The target was Lon protease 2 from Alphaproteobacteria.

Target sequence: MSPFDPDFGDLPAALPIFPLTGVLLLPRGTLPLNIFEPRYMNMITDALASDRMVGMVQPSTVNAEAHEGEPAVYQTGCAGRIIHFEETDDGRFILSLKGVSRFAIVEEIPTIRGYRKCTVDWDRFRGDLAAAAAEFDRQKLIGAVRSYFSVKGIQADWAAIERAEDEALVTSIAMLCPFDPPEKQALLEAADLTARAELLTAVVEMAAHDQPGGTRQ

Starting minibinder sequence: MDYEDLLEEHIEVIRKFFGIEDDEEAEEFKELAQELYEKVKDEGYDDEDGIISEVFQILLLMLAFRR

Co-folded model of the target and the binder:
């Protein structure tokens, strides 16, 4: 445990996991969620009473063993901390997750609360706890984003996009563009911000050809 | 739940996430969401949840860099 990484020692050994197809959370990114299924309301309630941590994962049809009627999930996910929470008048939860660190699933733990829970390994993602620097062709990425937005009819504040810091730019585009689930997973699993930015540029260029978005939770 | 109800739920999330208190501004995003819904549907989707998810992501993306 590095003395220059104080939050690492606070990371829980186990996380509730929230499988959502096509949803990507990255460190320091913020993700709004609309929770209405009773089992995931239980999950959020339990997390609020504990460390406020939830692990975002995607269901997988390619990797990991299917487990007793539950869909398999990718081994790599991203943990988020609940930073905003509100109950709506009609009994849903609206909340925001702040990405903390990626994790690898080690073992699924039984629970009686209806949601899944896993022990997790944080070690290979220690770099996620600190802001990242990257070397990448920023103007190529922004050009690809312009092309994608033009195809999709998206209006944007280009001055603000040009001013965004590298990590915020890469993270926001990766998380929020409606890429296919395997592309989202590849962006999650990129080794560092440079690799993610390079992959993102290629994925945005491809997405300008009208690739469908993922299914809602 | 029909698609209009789902869009309203997502607009509510967007209002809370970005702190949009102005009803006129929220109505503009509602109109935009409906326009985006039709555009995404025309791309060949026949899955209502997929259409709504893409609309929601596009709206978040449009707001991610506004100040």

All structures and binding changes described here were computed, and none was measured.

## Trial 1: positions 13 and 17

When V13→T + F17→I was introduced into the starting binder, binding was predicted to weaken sharply. In the binder's first helix, V13 had rested against target N34 and I94, and F17 against target T30, P32 and S96. The variant could not be placed reliably. Either the added hydroxyl or the missing ring may have disturbed this packing.

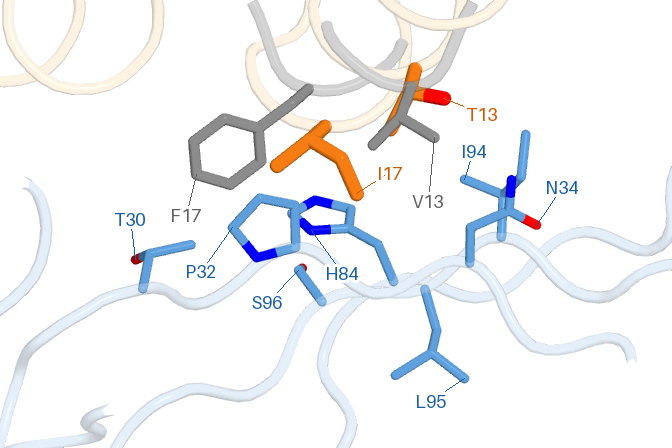
V13→T + F17→I near target P32, N34 and I94, with old side chains in gray, new ones in orange and target residues in blue. Only one of the repeated predictions is pictured each time, with dashes for its possible hydrogen bonds; the discussion ignores those that don't recur across predictions.

## Trial 2: positions 17 and 57

Following F17→Y + Q57→K, the binder was predicted to bind far less tightly than the starting design. Q57, in its third helix, had touched target P178 and hydrogen-bonded to target K184. No dependable complex emerged. Lysine could have repelled K184, although tyrosine's hydroxyl might also have crowded the site around target P32.

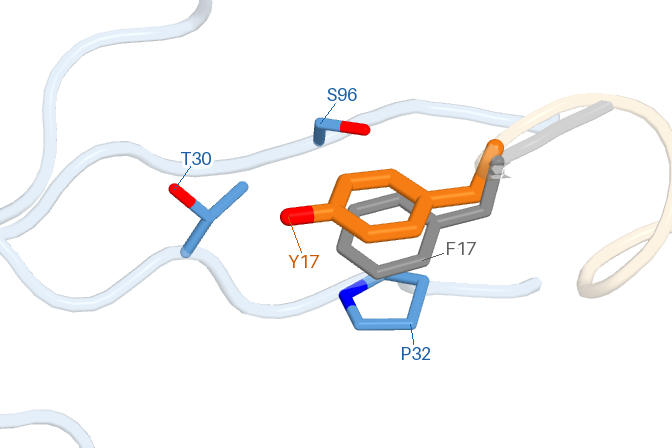
F17→Y, overlaid on the earlier pose, with target T30, P32 and S96.

## Trial 3: positions 16 and 36

Following K16→I + L36→Y, the modelled complex was less stable. Isoleucine kept contact with target E86 and I94 and reached H84, but lost the lysine's salt bridge to E86. In the binder's second helix, tyrosine gave position 36 a steady hold on target I154 and the Q155 backbone, while binder K39 lost its hydrogen bond to the target K152 backbone. The losses may have outweighed the gains.

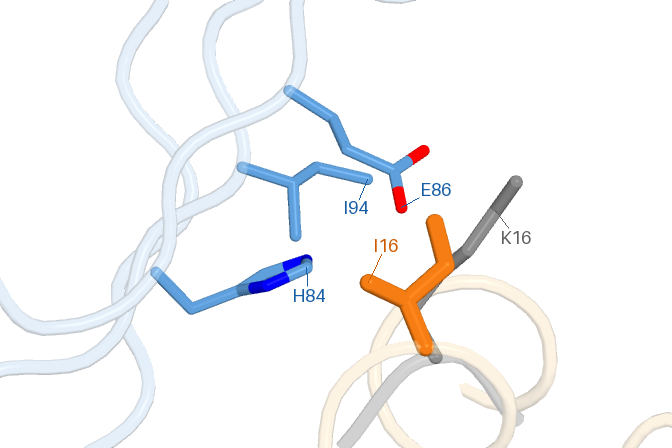
K16→I with target H84, E86 and I94.

## Trial 4: positions 12 and 54

Predicted binding after E12→D + E54→Q was far worse than that of the starting design. Binder E12 had formed a salt bridge with target R92, and binder E54 another with target K152. Shortening one side chain and neutralizing the other plausibly compromised both pairs, though the variant's position was too uncertain to tell.

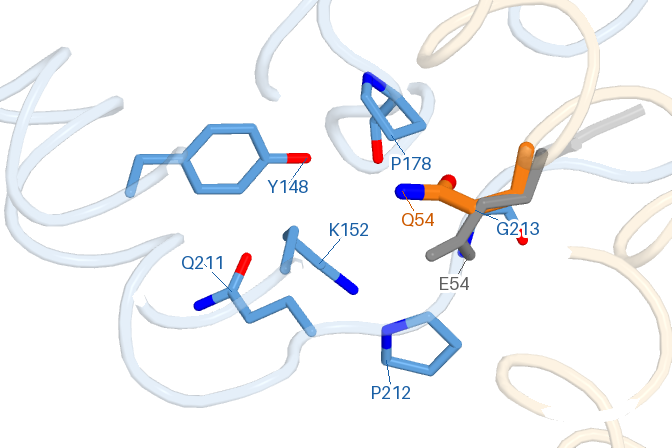
E54→Q, overlaid on the earlier pose, with target K152, P178 and G213.

## Trial 5: position 62

With M62→E alone, binding was expected to weaken greatly. The methionine, in the binder's third helix, had lain against target I154 and Q155. No reliable arrangement was found for the variant, but a charged group was probably a poor substitute beside the nonpolar I154.

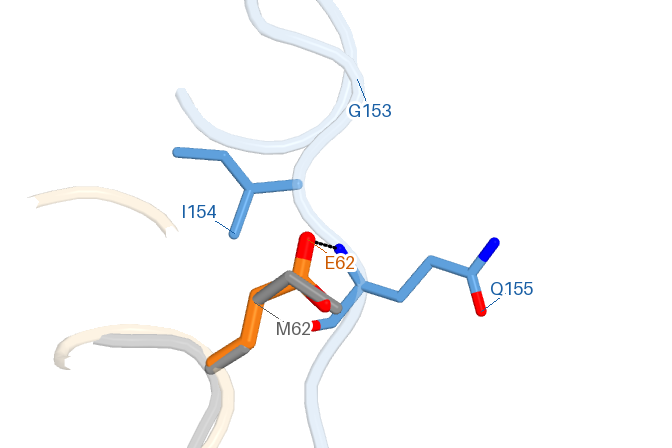
M62→E with target G153, I154 and Q155.

## Trial 6: position 9

Following E9→Q, the binder was predicted to bind more tightly, and this variant became the best design so far. Glutamine, in the first helix, preserved the hydrogen bond to target N34 and the packing on target R92. It gave up a salt bridge with R92 but removed a negative charge close to target D90, so relief of repulsion may explain the gain. Elsewhere, binder I58 reached target P178, and binder F17 lost touch with target S96.

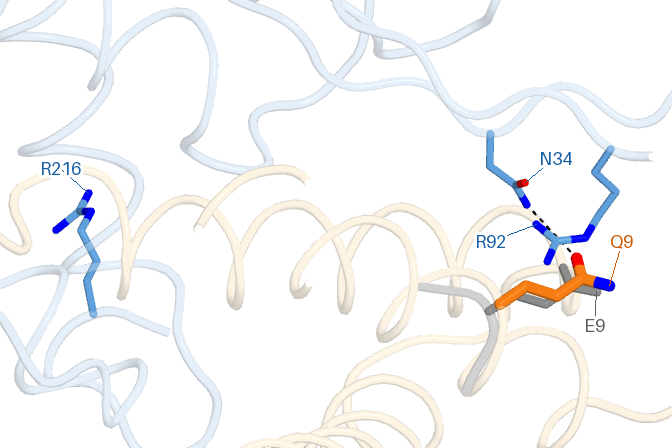
E9→Q with target N34 and R92.

## Trial 7: positions 60 and 61

Following L60→F + L61→Q, the complex was computed to be much less stable than with the best design so far. Both leucines lay in the binder's third helix, L60 against target P32 and L176, and L61 against target F149, L176 and C177. The variant had no well-defined placement. This largely nonpolar patch may have resisted the bulkier ring, the polar amide or both.

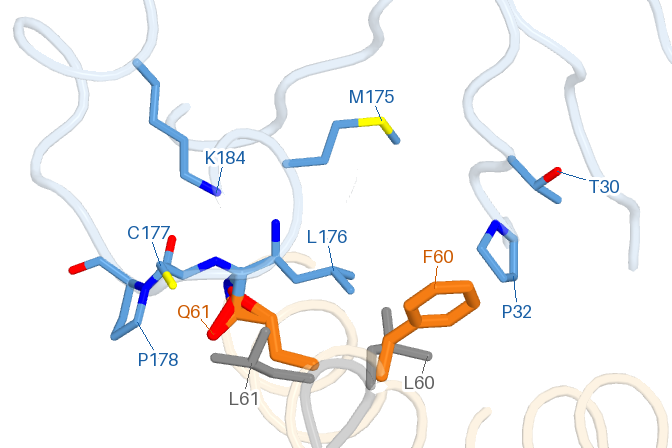
L60→F + L61→Q with target P32, L176 and C177.

## Trial 8: positions 60 and 65

Predicted binding after L60→A + F65→V fell far below that of the best design so far. F65, just beyond the binder's third helix, had nestled among target A160, I161, A164, L169, S172 and I173. Shrinking both side chains probably left hydrophobic surface uncovered, although no trustworthy structure was obtained.

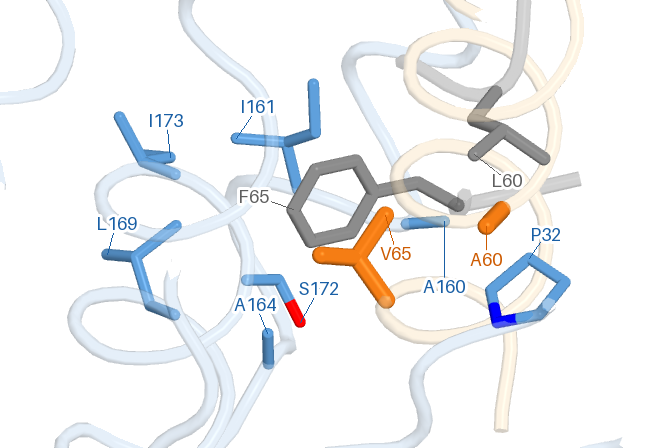
L60→A + F65→V with target P32, I161, L169 and I173.

## Trial 9: positions 60 and 64

When L60→F + A64→K was introduced, binding was predicted to weaken substantially. Phenylalanine retained target P32 but lost L176. Lysine lay against target S172 and L176, the latter only grazed by alanine. Binder E43 gained target P212, but binder Q57 lost its bond to target K184, and binder I58 left target P178. The larger side chains may have shifted the third helix.

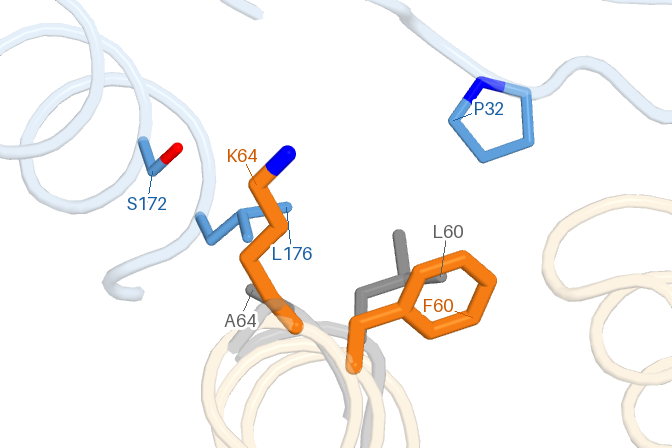
L60→F + A64→K with target P32, S172 and L176.

## Trial 10: positions 60 and 65

Following L60→A + F65→L, the binder was expected to bind much less tightly, and its placement was unresolved. Leucine came closer than valine to filling the phenylalanine's site around target I161 and L169, yet did not rescue the design. Because both variants carried L60→A, the cost of losing the ring remained unknown.

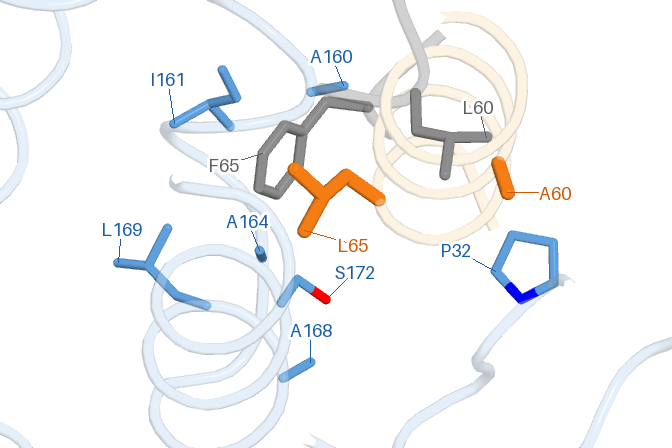
L60→A + F65→L with target P32, I161 and L169.

## Trial 11: positions 16 and 58

Following K16→N + I58→M, the predicted complex was less stable. Asparagine still touched target I94 and hydrogen-bonded to target H84 and E86, but could not form a salt bridge. Methionine kept target I154 and lost P178. As in trial 3, losing the charge pair with E86 may have mattered, but a second mutation again prevented a firm attribution.

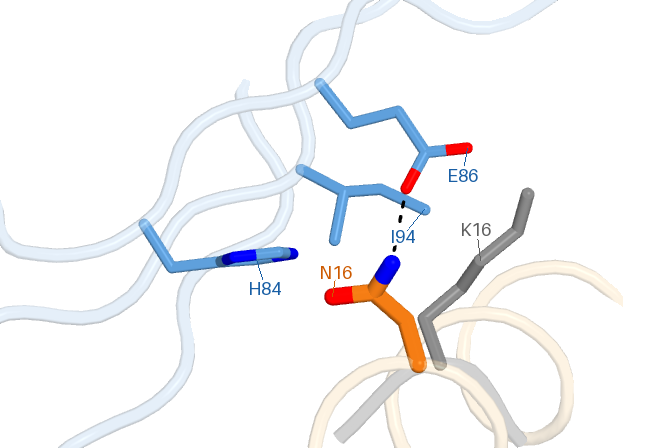
K16→N with target H84, E86 and I94.

## Trial 12: positions 10 and 12

Modelled binding after H10→Q + E12→F was worse than that of the best design so far. Histidine had only brushed target N34, and glutamine made no lasting contact. Phenylalanine still packed against target I94 but lacked the salt bridge to R92, a plausible source of the decline. Binder I58 also lost target P178.

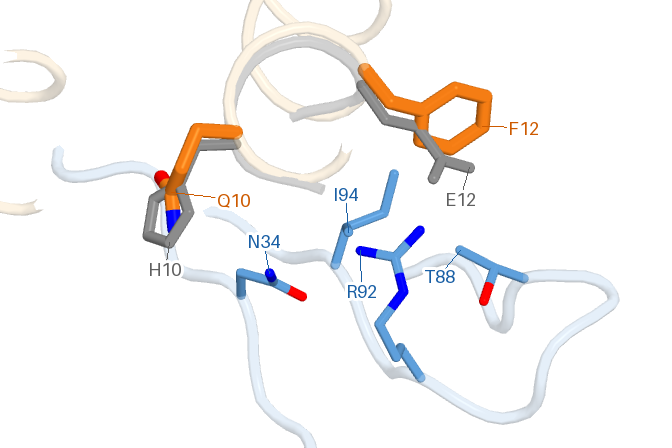
H10→Q + E12→F with target N34, R92 and I94.

## Trial 13: position 12

With E12→D alone, binding was predicted to weaken sharply, and the variant could not be positioned with confidence. Aspartate preserved the charge but was one methylene shorter. This suggested that glutamate's length mattered, both for reaching target R92 and for covering target I94. The milder decline with phenylalanine, which kept I94, was consistent with that reading.

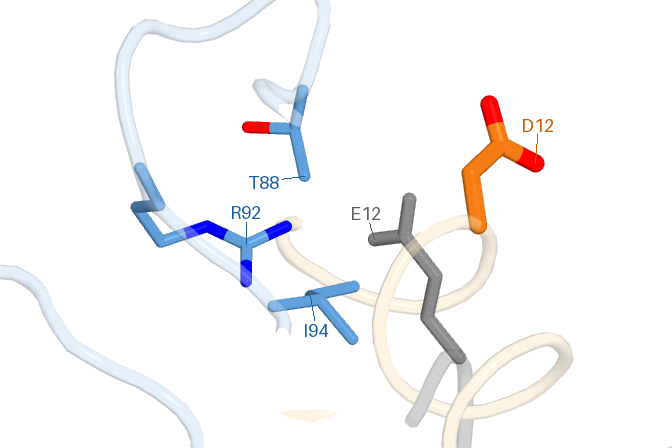
E12→D, overlaid on the earlier pose, with target T88, R92 and I94.

## Trial 14: position 57

Following Q57→G, the binder was predicted to bind far less tightly. Glycine merely grazed target L176, forfeiting glutamine's packing on P178 and hydrogen bond to K184. The neighbouring binder I58 lost target P178 too. These losses probably contributed, and glycine's flexibility may also have loosened the helix.

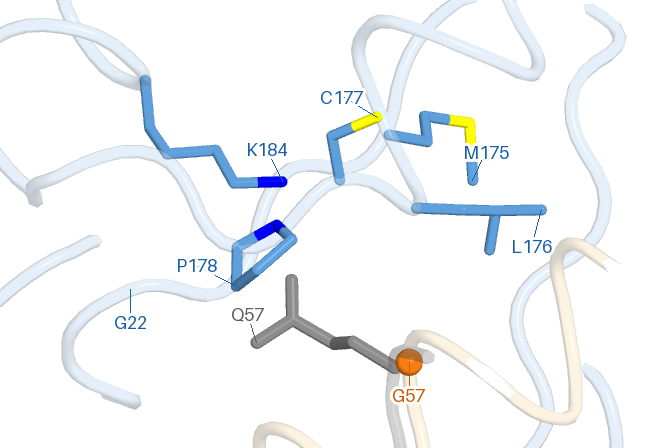
Q57→G with target L176, P178 and K184.

## Trial 15: positions 13 and 17

Following V13→Y + F17→W, the modelled complex was much less stable, with no clear binding arrangement. Both replacements were larger than the residues that had fitted against target N34, I94, T30 and P32. Crowding against these target strands was a plausible cause, though neither mutation was tested alone.

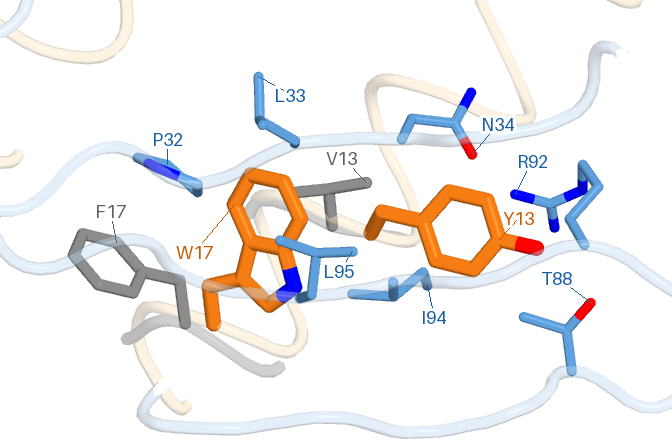
V13→Y + F17→W, overlaid on the earlier pose, with target P32, N34 and I94.

## Trial 16: positions 57 and 67

Predicted binding after Q57→R + R67→K was far worse than that of the best design so far. Arginine at 57 touched target L176 and P178, but replaced the hydrogen bond to K184 with a like charge nearby. The binder's terminal residue lost only a marginal contact with target R163. Position 57 was therefore the likelier cause, since neither glycine nor a basic residue could accept a hydrogen bond through a side chain as glutamine did.

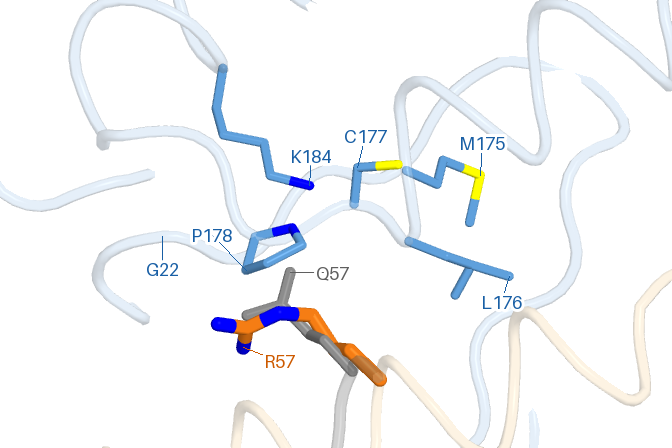
Q57→R with target L176, P178 and K184.

## Trial 17: positions 10 and 17

When H10→Y + F17→H was introduced, binding was predicted to improve, and both mutations joined E9→Q in the best design so far. Tyrosine turned a glancing contact with target N34 into steady packing. Histidine kept a flat ring against target T30 and P32 and added a hydrogen bond to S96. Binder E43 also reached target P212. A compact, polar ring appeared to suit position 17, but either mutation could have driven the gain.

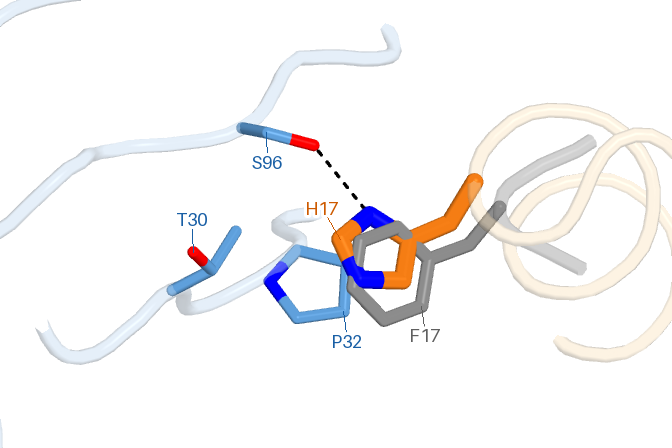
F17→H with target T30, P32 and S96.

## Trial 18: positions 60 and 62

Following L60→Q + M62→E, the binder was expected to bind much less tightly than the best design so far. Glutamine still touched target P32 and L176, while glutamate retained target I154 and Q155 and added a hydrogen bond to the Q155 backbone. The contacts alone did not explain the decline. Stripping water from polar groups placed against nonpolar residues may have been costly, consistent with trial 5.

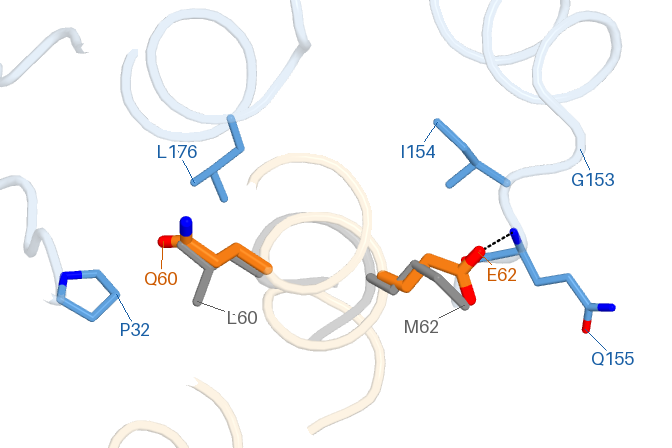
L60→Q + M62→E with target P32, I154, Q155 and L176.

## The final design and the target's preferences

The best design overall came from trial 17. It carried E9→Q + H10→Y + F17→H, had a confidently modelled interface, and was predicted to bind far better than the starting design.

Final sequence: MDYEDLLEQYIEVIRKHFGIEDDEEAEEFKELAQELYEKVKDEGYDDEDGIISEVFQILLLMLAFRR

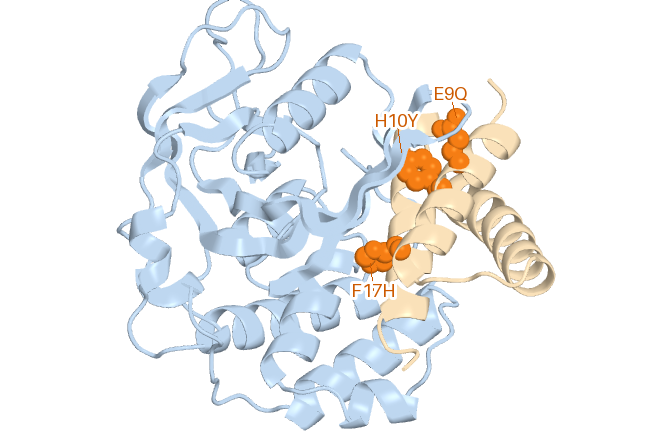
The final complex, with the target in pale blue, the binder in pale orange and the mutated side chains as orange spheres.

Along the binder's first helix, the predictions favored a neutral amide at 9, near target N34 and D90, and a full-length glutamate at 12 for target R92 and I94. Evidence from paired mutations also supported tyrosine at 10, a small nonpolar residue at 13, lysine at 16 opposite target E86, and histidine at 17 beside target S96.

In and just beyond the third helix, they favored glutamine at 57 for target K184 and methionine at 62 against target I154. Binder I58, L60, L61 and F65 covered the remaining hydrophobic surface, including target F149, I161, L169 and L176, and appeared best retained, although each was changed only alongside another residue.

The predictions argued against an acid at 9 or 62, aspartate at 12, and glycine or a positive charge at 57. Less conclusively, they disfavored enlarging 13 and 17 together, or making the third helix's nonpolar contacts smaller, bulkier or polar.